The target was TusB, a bacterial sulfurtransferase complex subunit.

Target sequence: MTLIVVKKSPENGISNRLLKVALPSDTILLVQDGVLFAMDKDLESKVTQGVKLVALKEDFLARGFSEADSSIPLVDYNGWVELLEQNDKVIS

Starting antibody Fv, with heavy (H:) and light (L:) chains each numbered sequentially: VH: QVQLQESGPGLVKPSETLSLTCTVSGGSIKKSPWSWIRQPPGKGLEWIGYILGPAFAEYNPSLKSRVTISVDTAKNQFSLNLNSVTAADTAVYYCARIGLGKSKSGHYGKVLDVWGQGTPVTVSS VL: DIVMTQSPLSLPVTPGEPASMSCRSSQSLLYPGGVTPLDWYLQKPGQSPQLLIYLVSNRFSGVSDRFSGSGSGTNFTLKISRVEAEDVGVYYCMQNLQGTYTFGPGTKVDIK

The predicted pose of the binder on its target:
């Protein structure tokens, strides 16, 4: 299982390519400007079925959004640390 | 409540590695990111980087090639390694917590809300 | 890279009078959601820095209401409504827009 950490906004081609390399059972964690993807209602259709999508709550709120604005689940810093500990590989 | 204490050698020879440790008490190292900041004598503050958990770090681009920050969750500590030091690396080194500041309007800021006392490091032959 | 500048670098003050200092960023610090991650820190002589103001205008816990922050975009101001002797020190602005942190060079406040 791989944790894919996406840091750059949807305007960045690298971020969109990182979404596409995720395999079933991988997790995509959106952090920093990557949390802007969580504003996309169609985000799940842009990744392979079986990929888990989460965004960092602290970064999402720090950009001025409310929790209800997110199209995907939010995790806090503790949840990020758990994801780092649970995955064999981390790509960013 | 949360308290930070820097420790490590005060004198490092040029070309060697500067190694410092920050001990966290009154809180868990897993609950926030942790940062290093330095201040050369008579100069301003320079952010070095932060770490979250065992593997995620961000560094100042000017230092990125020489710096590593790491965490020991069992000891509730995080550490700084700065390779290939020169006299320009002489500074007081601070550790700090990145906390959340909530505004009255419900916005969040990522802020350096708790600081250690600082530890002076001199790079000299 | 975001460059932060501060003016003046040295600010002699008289107790009881107002004081003002400015901070400028090389690019806008505004997030799409309307938040501006611009903070102010005070370092008193011989002490570690301490958080004073965050998100442009929010006073941190325990900070006197004599301190106020304002500004937007690339230009920011810190004001002290009535200077006291305890306000002596170096005031740093700081931005954290792009996942990295940048301090300004500081404004040193001294009693005349």

The structures and the effects of every change came from computed predictions, not from measurements.

The first trial combined H:S32G, H:L52I, H:G53S and H:Y108D. In the starting design, H:Leu52 rested against the target's Tyr77, Trp80 and Val81, and H:Tyr108 against Leu61 (target residues carry no prefix). H:Ser32 only grazed Tyr77, and H:Gly53 Val81. The set had no appreciable effect on predicted binding. H:Ile52 kept Tyr77 and Trp80, while the other three new residues made only glancing contact. Small gains and losses may have cancelled. The starting design remained the parent, the best design so far and the base for further changes.

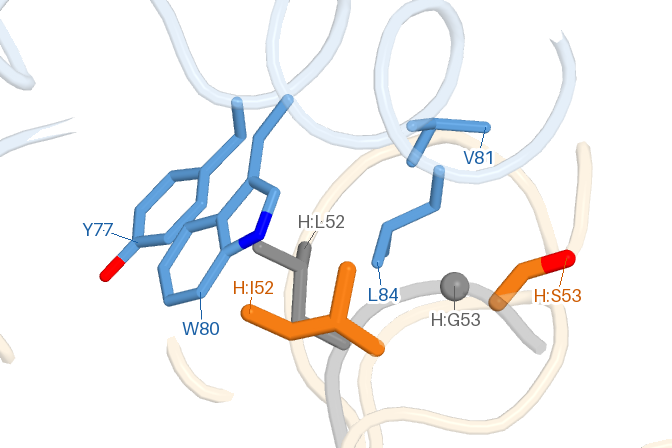
H:L52I and H:G53S beside Tyr77, Trp80, Val81 and Leu84, with old side chains gray, new ones orange and target residues blue. Only one of the repeated predictions is pictured each time, with dashes for its possible hydrogen bonds; the text counts only contacts that most of the models share.

Next came H:P33L, H:F56S and H:Y108K, replacing residues that lay against Tyr77, against Val5, Lys7 and Trp80, and against Leu61, respectively. The prediction marked this trio as strongly affinity-reducing, and it was dropped. The binder could not be placed reliably, so there were no new contacts to interpret. Disturbing three packing sites at once may have been too much.

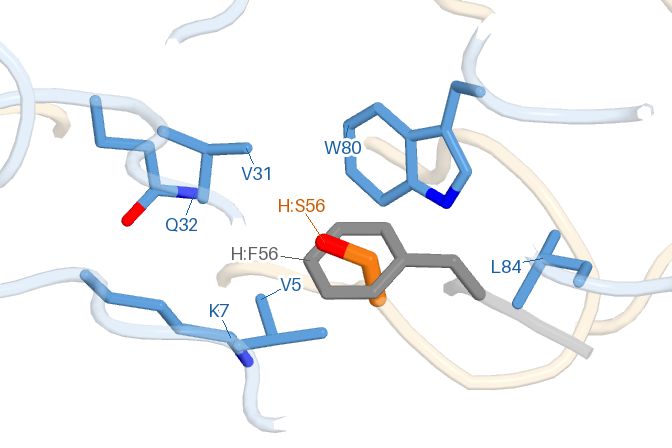
H:F56S with Val5, Lys7, Trp80 and neighbouring target residues.

The third trial took that same H:Phe56 in another direction, with H:F56L, alongside L:G33N and L:G99D. L:Gly33 had a backbone-to-backbone hydrogen bond with Arg63, and L:Gly99 brushed Gln32. The modelled hold on the target became tighter, and all three were carried forward. H:Leu56 settled against Val31 and Trp80, and L:Asn33 hydrogen-bonded to the backbone of Gly64. L:Asp99 met Gln32 and formed a salt bridge with Arg63, though close to the like-charged Asp59. The salt bridge was a plausible contributor, but this trial could not divide the credit.

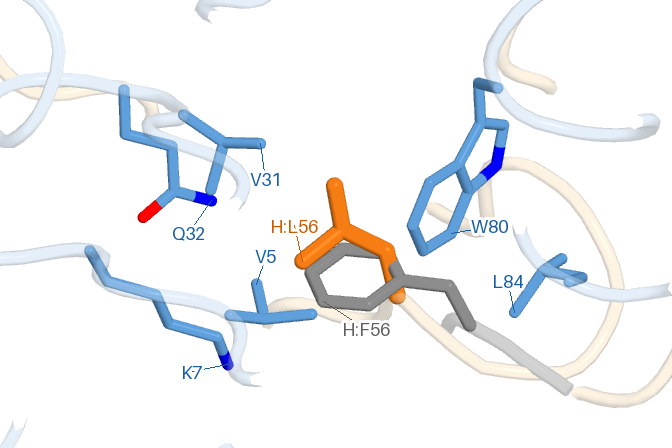
H:F56L with Val5, Lys7, Val31 and Trp80.

H:P54F then replaced a proline that leaned on Leu84. Against the parent, it was predicted to leave binding essentially unchanged, and it was not kept. Phenylalanine leaned on the same leucine, so the larger ring apparently found little more to grip.

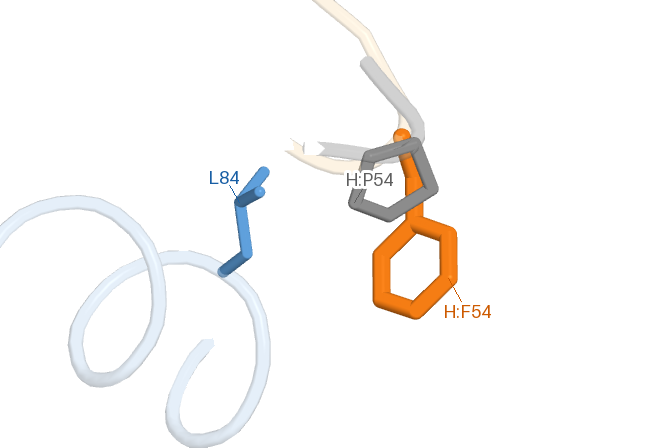
H:P54F beside Leu84.

In the light chain's first binding loop, L:P32Y replaced another proline, which by now sat against Phe65. With this change included, the binder was expected to outbind the parent, and it became the new parent. L:Tyr32 lay against Leu36 and Arg63. Nearby, L:Tyr31 gained a hydrogen bond to Asp33, and L:Asn33 picked up Phe65. Because the change stood alone, the gain belonged to it. An aromatic ring can cover both a leucine and the long arm of an arginine, and it may also have helped seat its neighbours.

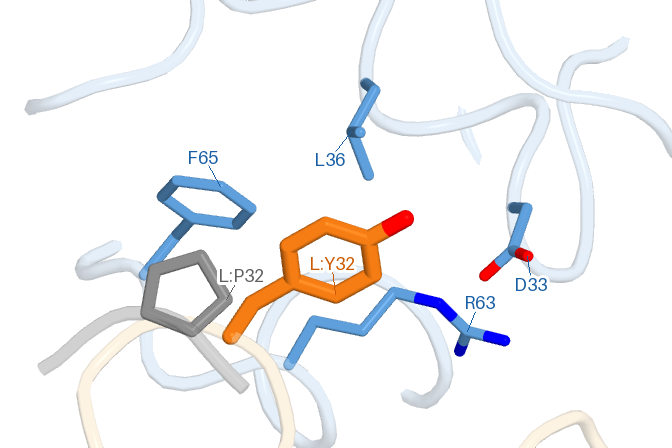
L:P32Y among Asp33, Leu36, Arg63 and Phe65.

Back on the heavy chain, H:A55P altered an alanine that touched Trp80. It made no real difference to predicted binding and was set aside. The proline reached Val5, Val90 and Ser92, with a backbone hydrogen bond to Lys7, but H:Pro54 let go of Leu84. The loop seemed to have traded one foothold for another.

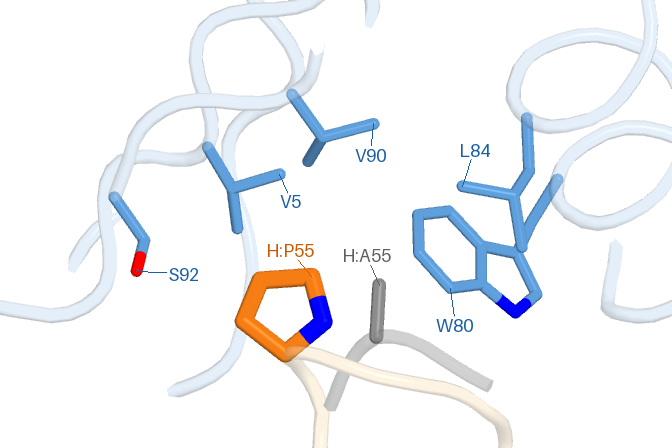
H:A55P with Val5, Trp80, Leu84, Val90 and Ser92.

H:A55V put a branched side chain in place of the same alanine beside Trp80. Computationally it was affinity-neutral, so the alanine stayed. Valine retained Trp80 and added Leu84, suggesting room for more hydrophobic bulk here but little reward for it.

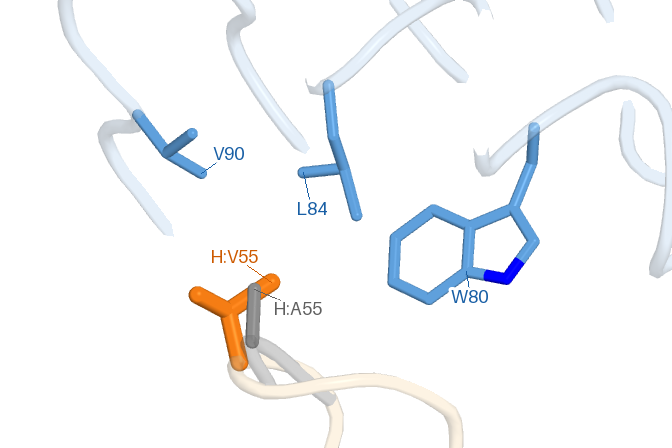
H:A55V near Trp80, Leu84 and Val90.

The eighth trial grouped H:S32N, H:P54Y and H:A55P, at positions that had grazed Tyr77, rested on Leu84 and touched Trp80, respectively. The predicted hold was neither tighter nor looser, and the parent stood. All three new residues only skimmed the target. H:Leu56 gained Val5 while H:Tyr50 lost its hydrogen bond to Gln32, perhaps another even exchange.

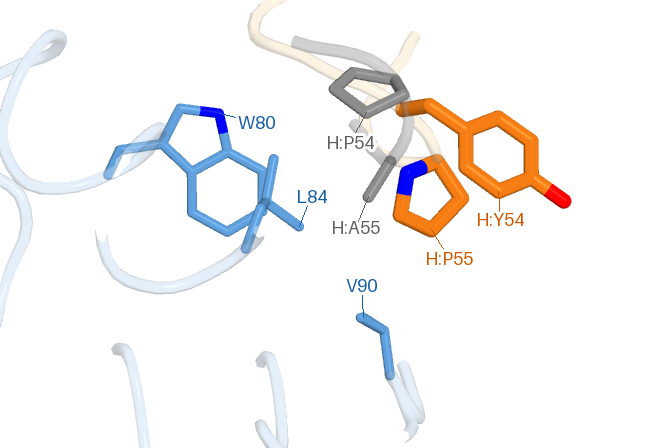
H:P54Y and H:A55P near Trp80, Leu84 and Val90.

Then came H:K30E, L:Y31N and L:N33L. H:Lys30 had lain on Val81 and formed a salt bridge with Glu85. L:Tyr31 hydrogen-bonded to Asp33 and Arg63, while L:Asn33 bonded to the Arg63 backbone and rested on Gly64 and Phe65. Together the changes were predicted to make a poorer binder, and they were discarded. H:Glu30 now faced Glu85 with the same charge. L:Asn31 bonded to the Arg63 backbone but not to Asp33, and L:Leu33 kept its packing without the hydrogen bond. Repulsion and lost polar contacts were both reasonable suspects, though none was tested alone.

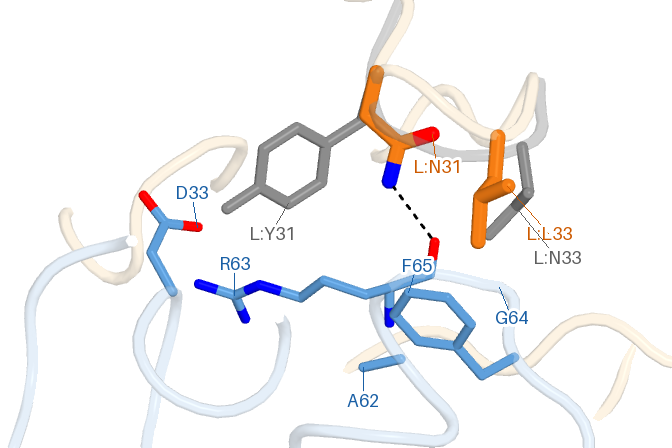
L:Y31N and L:N33L beside Asp33, Arg63, Gly64 and Phe65.

H:P54L returned to the proline on Leu84. With leucine there, the binder was expected to track the parent closely, and the parent was retained. Leucine touched Val81 as well as Leu84. As with phenylalanine, extra hydrophobic surface at this position seemed to matter little.

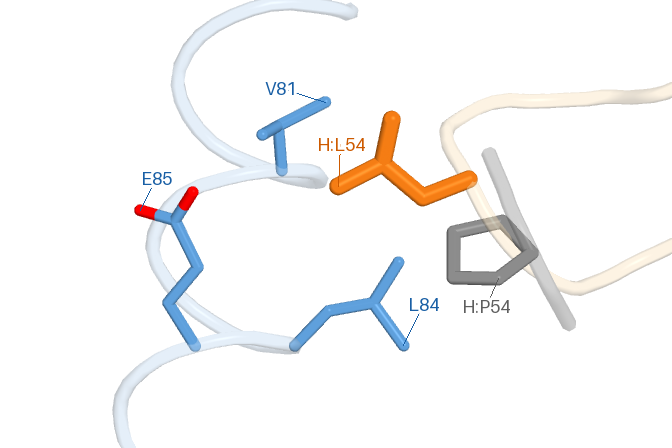
H:P54L near Val81, Leu84 and Glu85.

H:L52I was now tried alone, on a leucine that contacted Tyr77 and Trp80. It left predicted binding about where it was and was not adopted. Isoleucine met the same two rings, so the site appeared to accept either branching pattern.

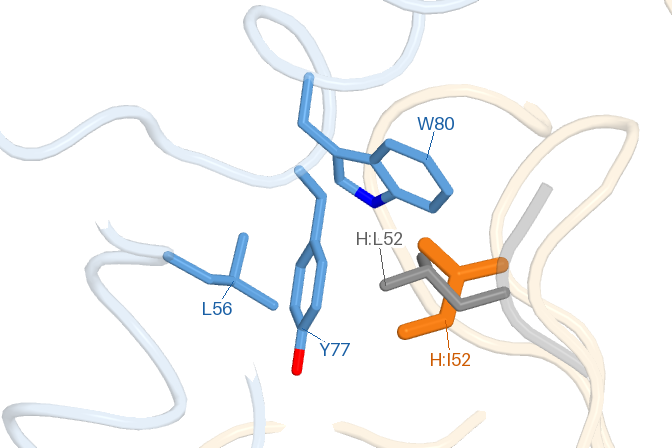
H:L52I with the target's Leu56, Tyr77 and Trp80.

L:D99L removed the aspartate that touched Gln32 and paired with Arg63, while sitting near the acidic Asp33 and Asp59. The prediction classed it as affinity-reducing, so the aspartate stayed. Leucine merely brushed Gln32 and the salt bridge was gone. L:Asn33 also lost Phe65 and its bond to the Arg63 backbone, and H:Leu56 lost Val31. The likely lesson was that pairing with Arg63 outweighed any repulsion from the nearby acids and helped steady surrounding contacts.

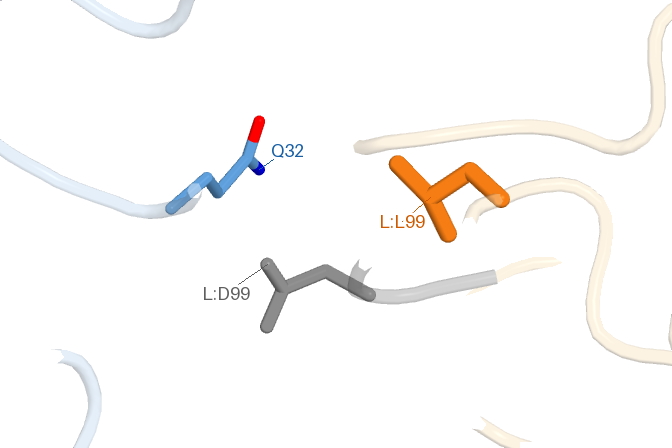
L:D99L beside Gln32, with the old binder overlaid on the new pose.

The thirteenth trial brought together H:K31R, H:G53F, L:Y32W and L:D99V. H:Lys31 had been marginally in touch with Tyr77 and Asn78, and H:Gly53 with Trp80. L:Tyr32 covered Leu36 and Arg63, and L:Asp99 held its salt bridge. The modelled hold became much looser, and nothing was kept. H:Arg31 did hydrogen-bond to Asn78, and H:Phe53 reached Leu84 and made a backbone bond to Trp80. But L:Trp32 exchanged Arg63 for Phe65, and L:Val99 had no lasting contact. Giving up two contacts with Arg63 probably hurt, although the heavy-chain changes could also have contributed.

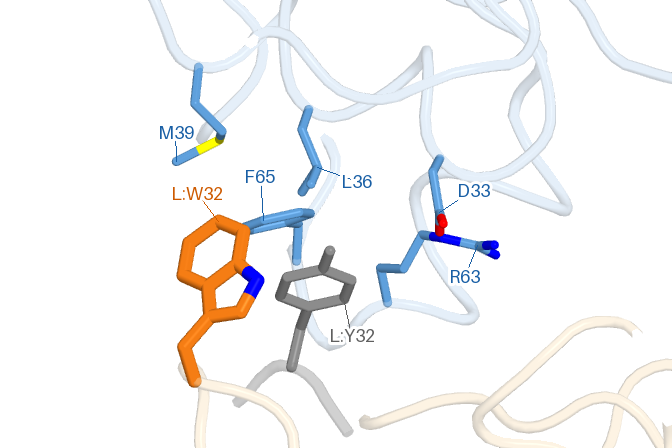
L:Y32W among Asp33, Leu36, Arg63 and Phe65.

H:P54Y and H:A55P then reappeared, this time with H:A57V and L:Y31G. The old residues had rested on Leu84, touched Trp80, grazed Lys7, and hydrogen-bonded to Asp33 and Arg63, respectively. This combination was predicted to give a better binder, and it became the parent. H:Pro55 nestled against Val5, Trp80, Val90 and Ser92, with a backbone hydrogen bond to Lys7. H:Tyr54 and H:Val57 hardly engaged the target, and L:Gly31 made no stable contact. The contacts did not explain the gain well, since the proline had made most of them alone without benefit. Evidently, though, L:Tyr31 was dispensable in this setting.

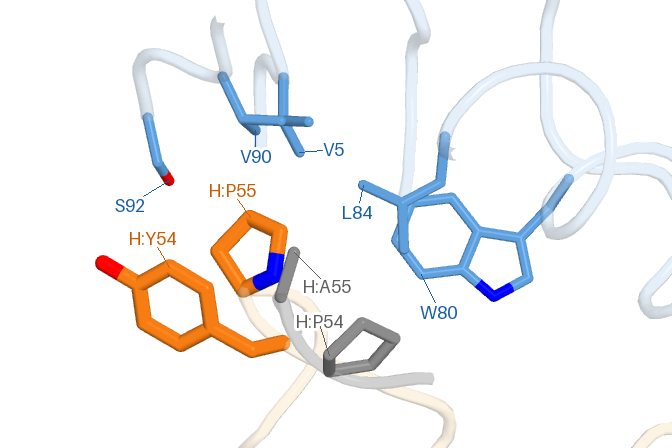
H:P54Y and H:A55P with Val5, Trp80, Leu84, Val90 and Ser92.

On that parent came H:P33F, H:L56Y and H:V57N. H:Pro33 lay against Tyr77, H:Leu56 against Val31 and Trp80, and H:Val57 at the fringe of Lys7. With these included, the binder was expected to underperform the parent, and they were rejected. H:Phe33 added the target's Leu56, and H:Asn57 stayed peripheral. H:Tyr56 left Val31 and Trp80 for Val5, Lys7, Val90 and Ser92, hydrogen-bonding to that serine. Meanwhile H:Pro55 lost Val5 and its bond to Lys7, and H:Leu52 lost Tyr77. The larger rings may have displaced their neighbours from useful positions.

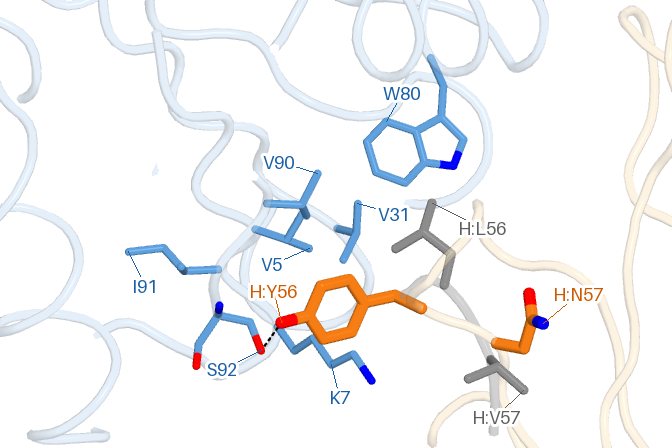
H:L56Y and H:V57N with Val5, Lys7, Val31, Trp80, Val90 and Ser92.

The best design overall was therefore the one from the fourteenth trial, carrying H:P54Y, H:A55P, H:F56L, H:A57V, L:Y31G, L:P32Y, L:G33N and L:G99D. It was predicted to bind far better than the start, with a confidently modelled interface.

Its sequence was: VH: QVQLQESGPGLVKPSETLSLTCTVSGGSIKKSPWSWIRQPPGKGLEWIGYILGYPLVEYNPSLKSRVTISVDTAKNQFSLNLNSVTAADTAVYYCARIGLGKSKSGHYGKVLDVWGQGTPVTVSS VL: DIVMTQSPLSLPVTPGEPASMSCRSSQSLLGYNGVTPLDWYLQKPGQSPQLLIYLVSNRFSGVSDRFSGSGSGTNFTLKISRVEAEDVGVYYCMQNLQDTYTFGPGTKVDIK

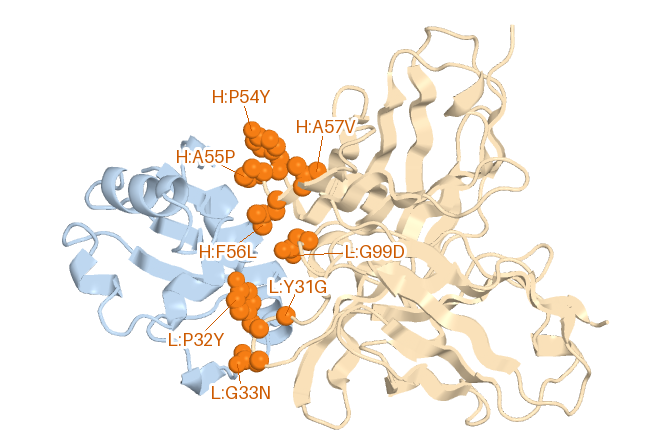
The whole final complex, target pale blue and binder pale orange, with side chains that differ from the start as orange spheres.

So what did this target want? The predictions favored, most clearly, a light chain gathered around Arg63: tyrosine at L:32 to cover it and Leu36, and aspartate at L:99 to pair with its charge. Single changes supported both. Asparagine at L:33, bonding to the backbone of Arg63 and Gly64, had support only from combinations.

On the heavy chain, the favored design laid compact hydrophobic residues on the surface around Tyr77 and Trp80: H:Pro33, H:Leu52, H:Pro55 and H:Leu56, with isoleucine doing equally well at H:52. H:Tyr50 and H:Glu58 bonded to Gln32, H:Glu58 also paired with Lys7, and H:Lys110 paired with Asp59, although these three were never varied. H:Leu100 and H:Tyr108 rested on Glu58 and Leu61.

The predictions argued against a hydrophobic residue at L:99 and found no benefit in extra bulk alone at H:54 or H:55. More tentatively, they disfavored an acid facing Glu85, larger residues at H:33, and serine or tyrosine at H:56. Added contacts often brought no predicted gain, particularly when existing ones were lost in exchange.